The target is a CarD-like/TRCF RNAP-interacting domain-containing protein from Acidobacteriota.

Target sequence: MHSGKKSKLGGDVAFDVGDKVIYPNHGLGVVEAIEDKTIMGTTCGFYQLRMVSSDTTVLVPVGNIESVGLRRAVSDDGIDRLYRRLANGKIDNHQNWKGRFKDNSDKMRSGSIEDAIEVLKNLTFLSKSKSLSFREKRMLDKAKFFVVSEIAEVSNEPVKSVDERVDKSLERCFASKARAAAAAASRAKKTTKTAKASTRSSSRRTSRAVRAS

Starting minibinder sequence: SLEAFLRALIRRMPVSANANPVIFVLAALGFIPDPAERRRLDSILLDGVMGAVERSGHSPEEKQRIREAYVEAFEDFATPEVAEKAREYLRQ

Predicted complex (target, then binder):
């Protein structure tokens, strides 16, 4: 989205003047300027944001975009899709901590709200059965913060209301997953009974139960 | 020296709840590769700007608003140790 010599900043994320972005805790902003400043012999790039709700100017160093969570705002028509994703009953249930943490870390670095939603679902679900590590607790807090704050700003809803809807969506997600697991276990029991009856009549032995997850 | 230059910048900074000049300096200090030196200079910046607030002619209420704005900047952009030190200024 660069045009001309406005900014040649060495960032992985490029915003242009006029772009709508979310700065968590500050709300929806518009990029007004992209400036280089030489300070103490070091040239540093900055985004100058006009924050819509407060009508104030906020500066974000280019090197801090990821750490403060600056992202392009999701469109209004995407909000319902995000809630459906939060509630969809699908959780990436890794057994291996190392692979799980790596996958979640990669998602948080991607900058997409959809990936932050997946991390939020994964870690919230895990927290119900295990104690999270310090790094996992921080990641969970960050993921929830990004999801709730962006939806609230785009939808113009209070943060508290969005937080409650997100929590309810997660509850529906976990309930849907639990119902699916119970249904699968019931089908496995029924299949095991049928296999035992068949084994008696055919003189074959089926010693393995149908696996359930 | 880099410390002398930093102290000169601190003397010229406006003392206000607009923390953008402090953020400029914190961004530049973030490029220092030696963590101990970065931490030391972050601390000099913190003590310097807070001292300027204390010496300012602002009302006690406005001084508190400025301290709060500065602490937010240090929490966001400074080394963790100096961010924690910054919070101590609010306990007074």

Every structure and every judgement of binding here comes from prediction rather than measurement.

## Candidate 1: I23V

I23V shortens a residue in binder helix 2 that rests against target P61. As a result of this substitution, predicted affinity is gained, and the candidate becomes the parent sequence. V23 still meets P61, and binder D76 now reaches target V68. The smaller side chain may let the binder settle more favorably.

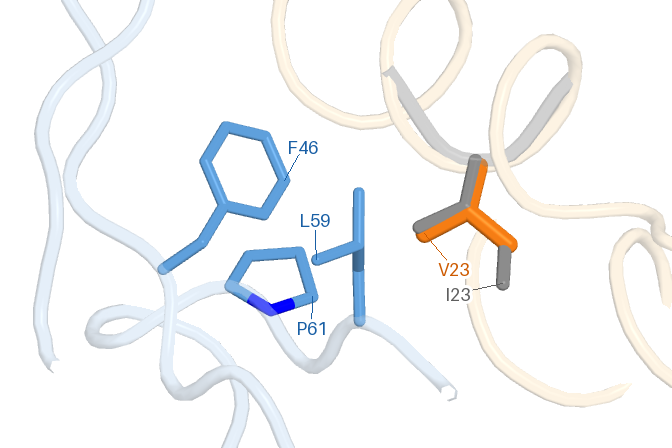
I23V near target F46, L59 and P61, with the old binder overlaid on the new pose, the old side chain gray, the new one orange and target residues blue. The close-ups each come from a single predicted structure, whose polar contacts are dashed; the text counts only contacts that most of the models share.

## Candidate 2: L9N+V23F

Binder L9, in helix 1, touches target I39 and M40, while V23 lies on target P61. The L9N+V23F change severely hurts predicted binding and is discarded. No reliable pose emerges. Crowding by phenylalanine would fit the earlier benefit of a smaller residue at position 23, but the effect of L9N cannot be separated.

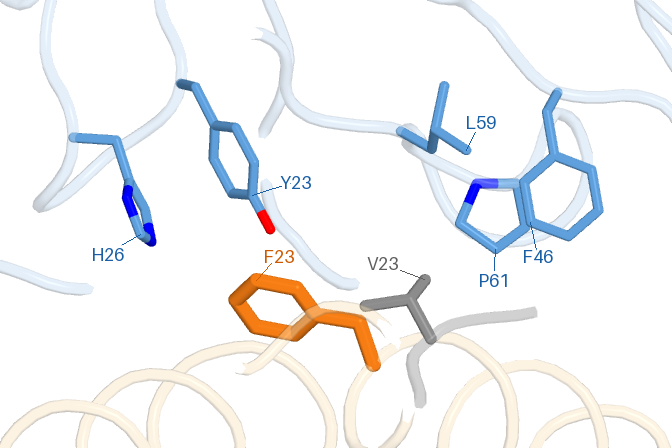
V23F with target Y23, H26, F46, L59 and P61.

## Candidate 3: F5Q+E72D

Binder F5, in helix 1, contacts target M40, and E72, in helix 4, only grazes target H26 and K142. The prediction marks F5Q+E72D as probably a better binder, and both substitutions are carried forward. Q5 stays against M40 and D72 still skims H26, while binder V23 and D76 add packing against target L59 and Y23, respectively. Glutamine may suit a partly exposed site better than phenylalanine, although either substitution could be responsible.

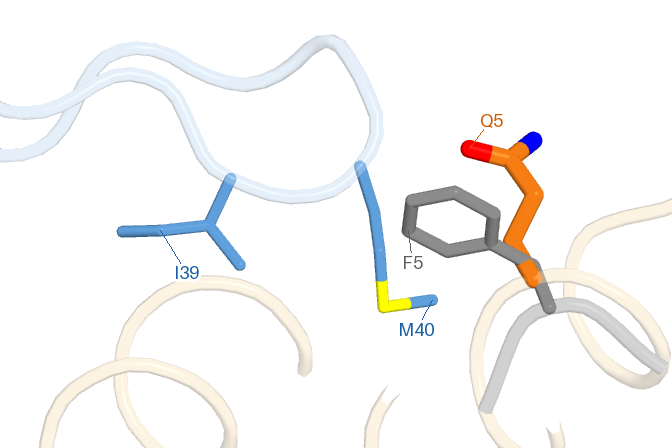
F5Q beside target I39 and M40.

## Candidate 4: L6I+N20E

Binder L6, in helix 1, leans on target M40. N20, in binder helix 2, hydrogen-bonds to the backbone of target T57 and L59 and also packs against L59. Judged against the parent sequence, the modelled hold of L6I+N20E is neither firmer nor looser, and the pair is not kept. I6 and E20 preserve the packing, but the backbone bonds disappear, as does the contact of binder V23 with L59. Those bonds may therefore be dispensable here.

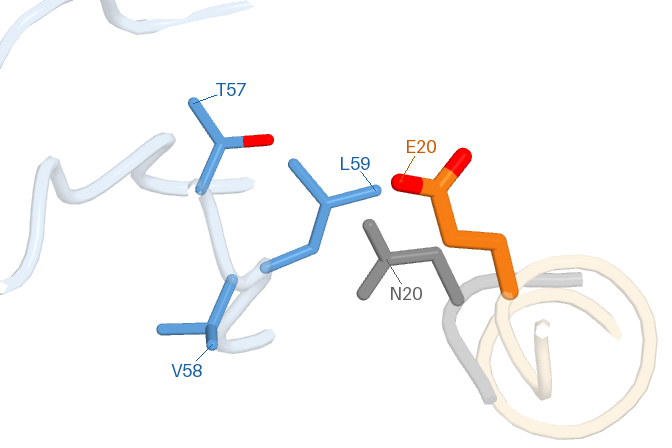
N20E alongside target T57, V58 and L59.

## Candidate 5: L29I+D76L

Binder L29, in helix 2, touches target M40, while D76, in helix 4, hydrogen-bonds to target Y23 and lies against Y23 and V68. With L29I+D76L, predicted affinity is lost, so the parent sequence stands. I29 has no stable partner, and L76 keeps the packing but cannot form the hydrogen bond. Binder V23 and A27 also part from target L59 and C44, respectively. Leaving the tyrosine hydroxyl without its polar partner is a plausible cost, though L29I may contribute.

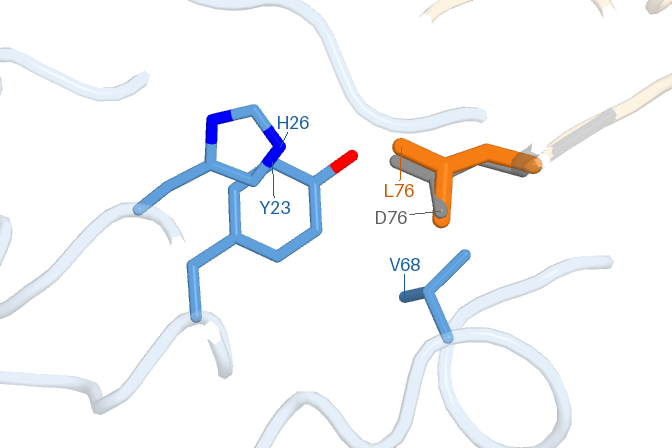
D76L with target Y23, H26 and V68.

## Candidate 6: D76N+F77Y

Binder D76 bonds to target Y23, and its helix 4 neighbor F77 sits against target P61, N64 and V68. The D76N+F77Y change is neutral for predicted binding and is set aside. Both new residues hydrogen-bond to Y23, and binder D72 bonds to target H26. However, N76 no longer packs against Y23 and binder V23 leaves target L59, which may offset the added bonds.

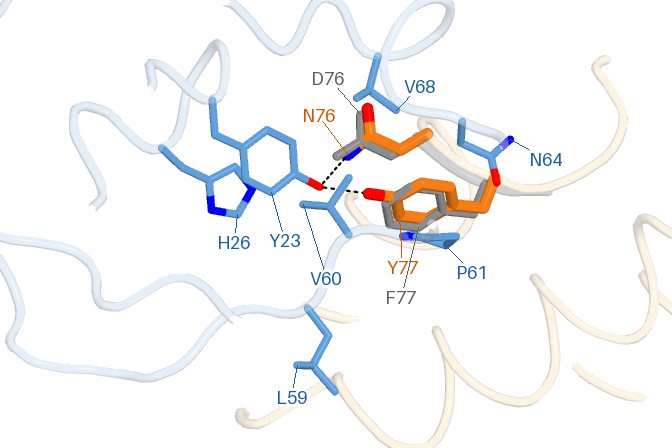
D76N+F77Y among target Y23, H26, P61, N64 and V68.

## Candidate 7: L9E

L9E puts a charge in binder helix 1, where leucine contacts target M40. The prediction indicates a probably neutral change, and L9 is retained. E9 also touches M40, suggesting that the methylene groups of glutamate supply enough nonpolar surface while its carboxylate stays solvated.

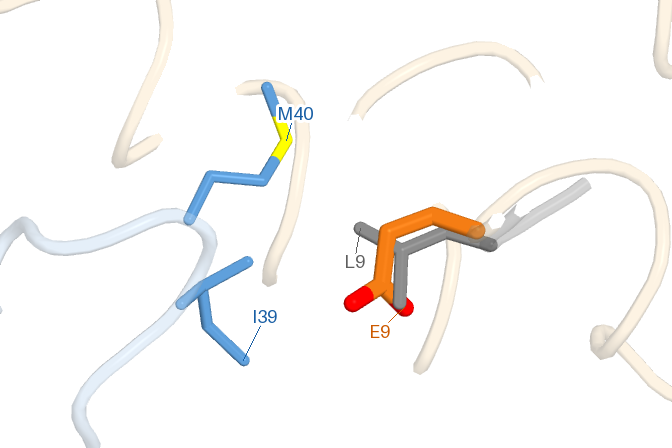
L9E next to target I39 and M40.

## Candidate 8: F31R+F77Y

Binder F31, in helix 2, covers target T42 and C44, and F77 meets target P61, N64 and V68. The computed hold of F31R+F77Y is no firmer or looser than that of the parent sequence, which remains in place. R31 keeps T42 and trades C44 for a hydrogen bond to the backbone of target T43, while Y77 bonds to target Y23. Binder V23 and D76 lose packing against target L59 and Y23, so polar gains may simply balance packing losses.

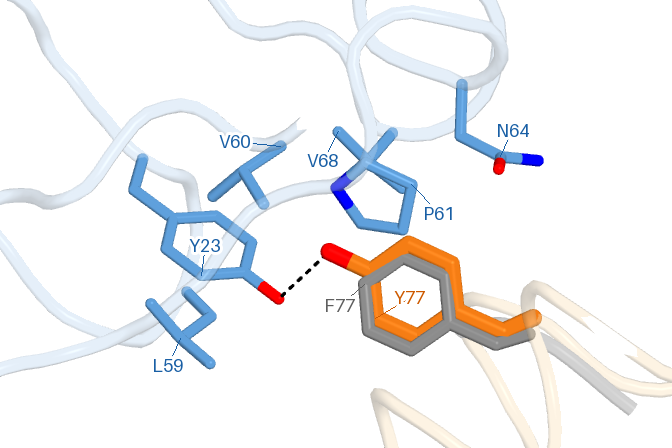
F77Y with target Y23, P61, N64 and V68.

## Candidate 9: A69Q

Binder A69, in helix 4, has no lasting contact with the target. As a result of A69Q, predicted affinity is neither gained nor lost, and alanine stays. Q69 likewise finds no partner. Salt bridges appear from binder E75 and D76 to target R109, but they seem to add little, perhaps because water competes for exposed charges.

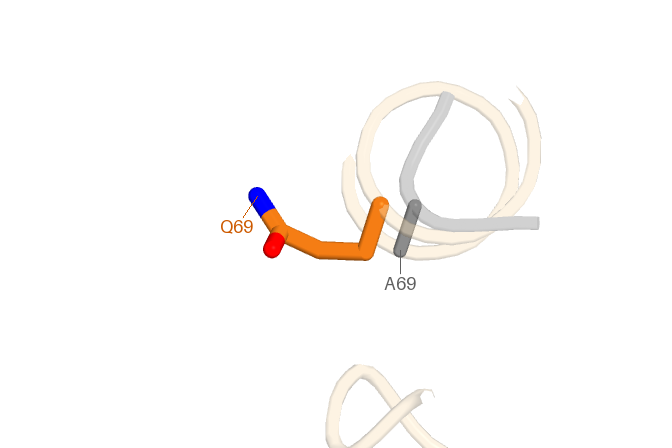
A69Q, with no target residue near enough to be drawn.

## Candidate 10: F77Y

F77Y alone adds a hydroxyl to the binder ring that lies on target P61, N64 and V68. The change is neutral for modelled binding and is not adopted. Y77 preserves these contacts and bonds to target Y23, but binder D76 loses its packing there and V23 separates from target L59. The new bond may only repay the cost of desolvating and accommodating the hydroxyl.

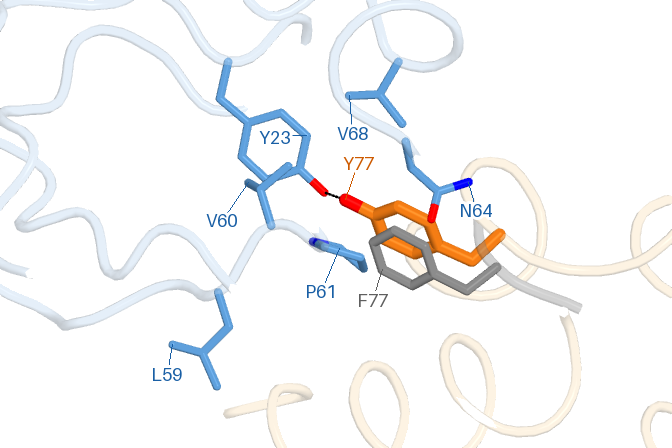
F77Y amid target Y23, L59, V60, P61, N64 and V68.

## Candidate 11: F24I+R91H

Binder F24, in helix 2, spans the target strand residues K37, I39, F46 and L59, whereas R91, in helix 5, makes no persistent contact. F24I+R91H is computed to be a probably better binder and becomes the parent sequence. I24 keeps the same partners, binder L9 regains target I39, and binder V23 loses L59. Since H91 remains off the interface, a better fit of the compact isoleucine is the likelier explanation, although it is not tested alone.

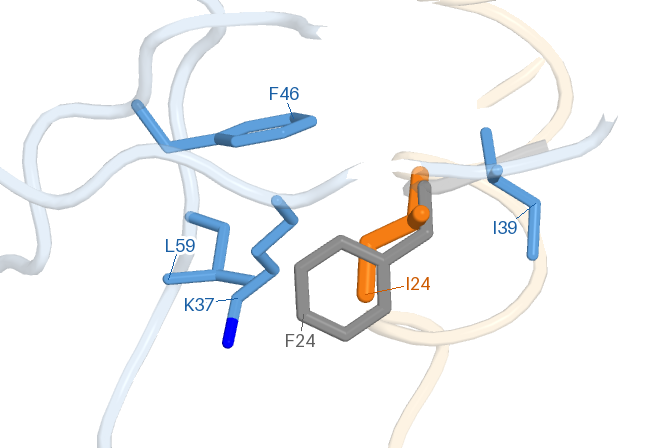
F24I against target K37, I39, F46 and L59.

## Candidate 12: Q5F+N20F

Binder Q5 touches target M40, while N20 bonds to the backbone of target T57 and L59 and rests on V58 and L59. Relative to the parent sequence, the predicted hold of Q5F+N20F is far looser, and the pair is rejected. The binder can no longer be placed with confidence. Because earlier designs accommodate F5, suspicion falls on the bulky ring at position 20, close to the target backbone.

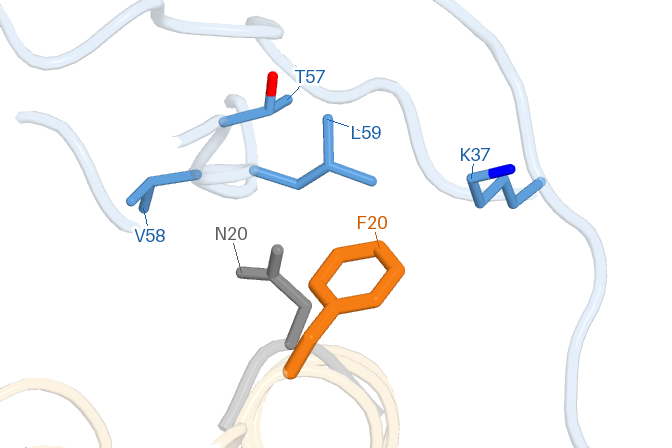
N20F with target K37, T57, V58 and L59.

## Candidate 13: A27V+F77W

Binder A27, in helix 2, sits among target C44, F46 and P61, and F77 contacts target P61, N64 and V68. Following A27V+F77W, much predicted affinity is lost, and neither substitution is kept. Both residues retain their partners and W77 adds target V60, but binder V23 loses P61. Extra bulk around this proline may push the surfaces apart, with either substitution a possible cause.

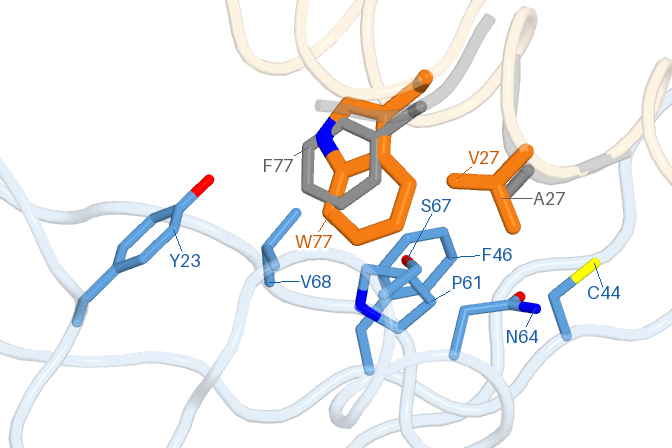
A27V+F77W among target Y23, C44, F46, P61, N64 and V68.

## Candidate 14: E68R

E68R reverses a charge in binder helix 4, at a position with no consistent target partner. The change is predicted to be neutral for binding, and the parent sequence is unchanged. R68 also fails to engage the target, which probably explains why its charge matters little.

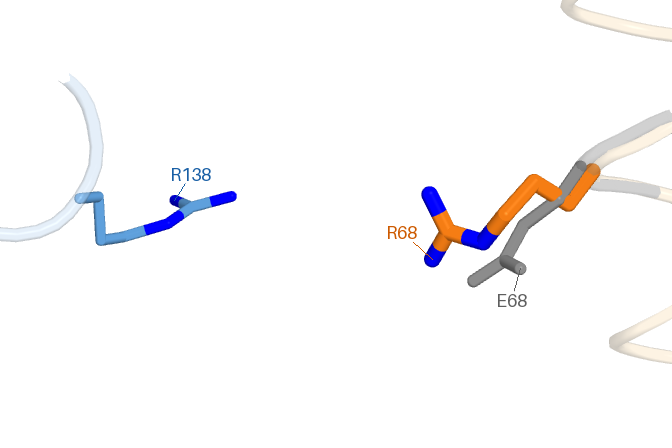
E68R near target R138.

## Candidate 15: L29V+F31M

In binder helix 2, L29 contacts target M40 and F31 contacts target T42 and C44. By prediction, L29V+F31M is probably a neutral change, and it is not carried forward. V29 falls out of contact and M31 keeps only T42, so the missing contacts appear to contribute little. This also points to D76L as the costlier half of L29I+D76L.

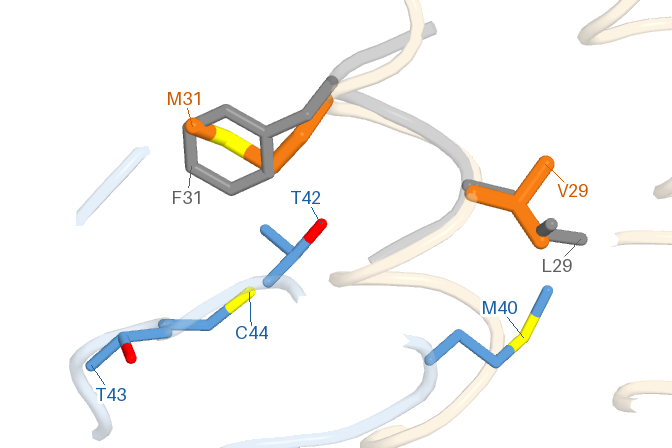
L29V+F31M with target M40, T42, T43 and C44.

## Candidate 16: L9E+F31R

L9E+F31R places charges where binder L9 meets target I39 and M40 and binder F31 meets target T42 and C44. Its expected hold is neither firmer nor looser than that of the parent sequence, which is retained. Both residues keep their partners, and R31 bonds to the backbone of target T43. Binder A28 gains T42 as binder L29 loses M40. Long charged side chains can apparently pack here through their aliphatic stems.

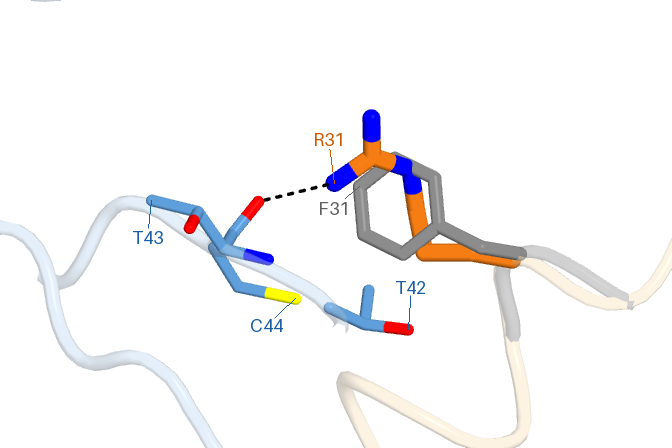
F31R beside target T42, T43 and C44.

## Candidate 17: N20W+F77W

Binder N20 bonds to and packs along the target strand from T57 to L59, and F77 rests on target P61, N64 and V68. As a result of N20W+F77W, predicted affinity falls sharply, and the candidate is dropped. W20 touches target V58 and L59 without the backbone bonds, while W77 exchanges N64 for target V60 and bonds to target Y23. Binder L9, I24 and A27 lose target I39, K37 and C44, respectively. A new backbone bond from binder N18 to T57 and salt bridges to target R109 do not compensate, suggesting that one or both large rings disturb the wider fit.

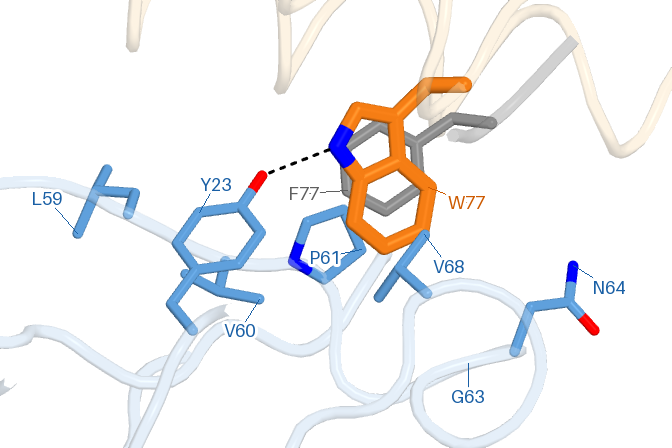
F77W with target Y23, V60, P61, N64 and V68.

## The preferred design and its interface

The best design is candidate 11, which carries F5Q+I23V+F24I+E72D+R91H. Its interface is confidently modelled, and it is predicted to bind far better than the starting design.

Final sequence: SLEAQLRALIRRMPVSANANPVVIVLAALGFIPDPAERRRLDSILLDGVMGAVERSGHSPEEKQRIREAYVDAFEDFATPEVAEKAREYLHQ

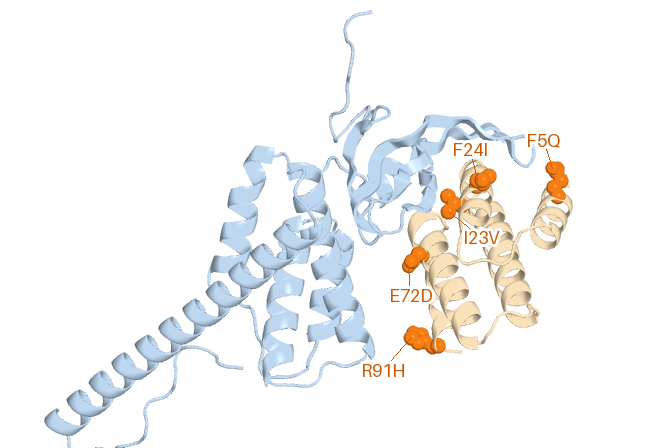
The final complex, with the target pale blue, the binder pale orange and side chains that differ from the start as orange spheres.

The predictions favor compact nonpolar side chains at the center of binder helix 2: V23 on target P61, I24 across target K37, I39, F46 and L59, and A27 among target C44, F46 and P61. Beside them, binder N20 bonds to the target backbone, although glutamate appears tolerated. In helix 4, they favor a polar partner for target Y23 at position 76, either aspartate or asparagine, and phenylalanine or tyrosine at 77 against target P61, N64 and V68.

The periphery looks more permissive. Binder L2, Q5, L6, L9 and L29 surround target M40, and F31 covers target T42 and C44, yet positions 9 and 31 accept long charged residues. Added hydrogen bonds and salt bridges do not in themselves improve predicted binding. Although the evidence comes from paired substitutions, the predictions argue against leucine at binder position 76 and, above all, against added bulk: aromatic rings at 20 or 23, and tryptophan at 77 combined with a larger residue at 20 or 27.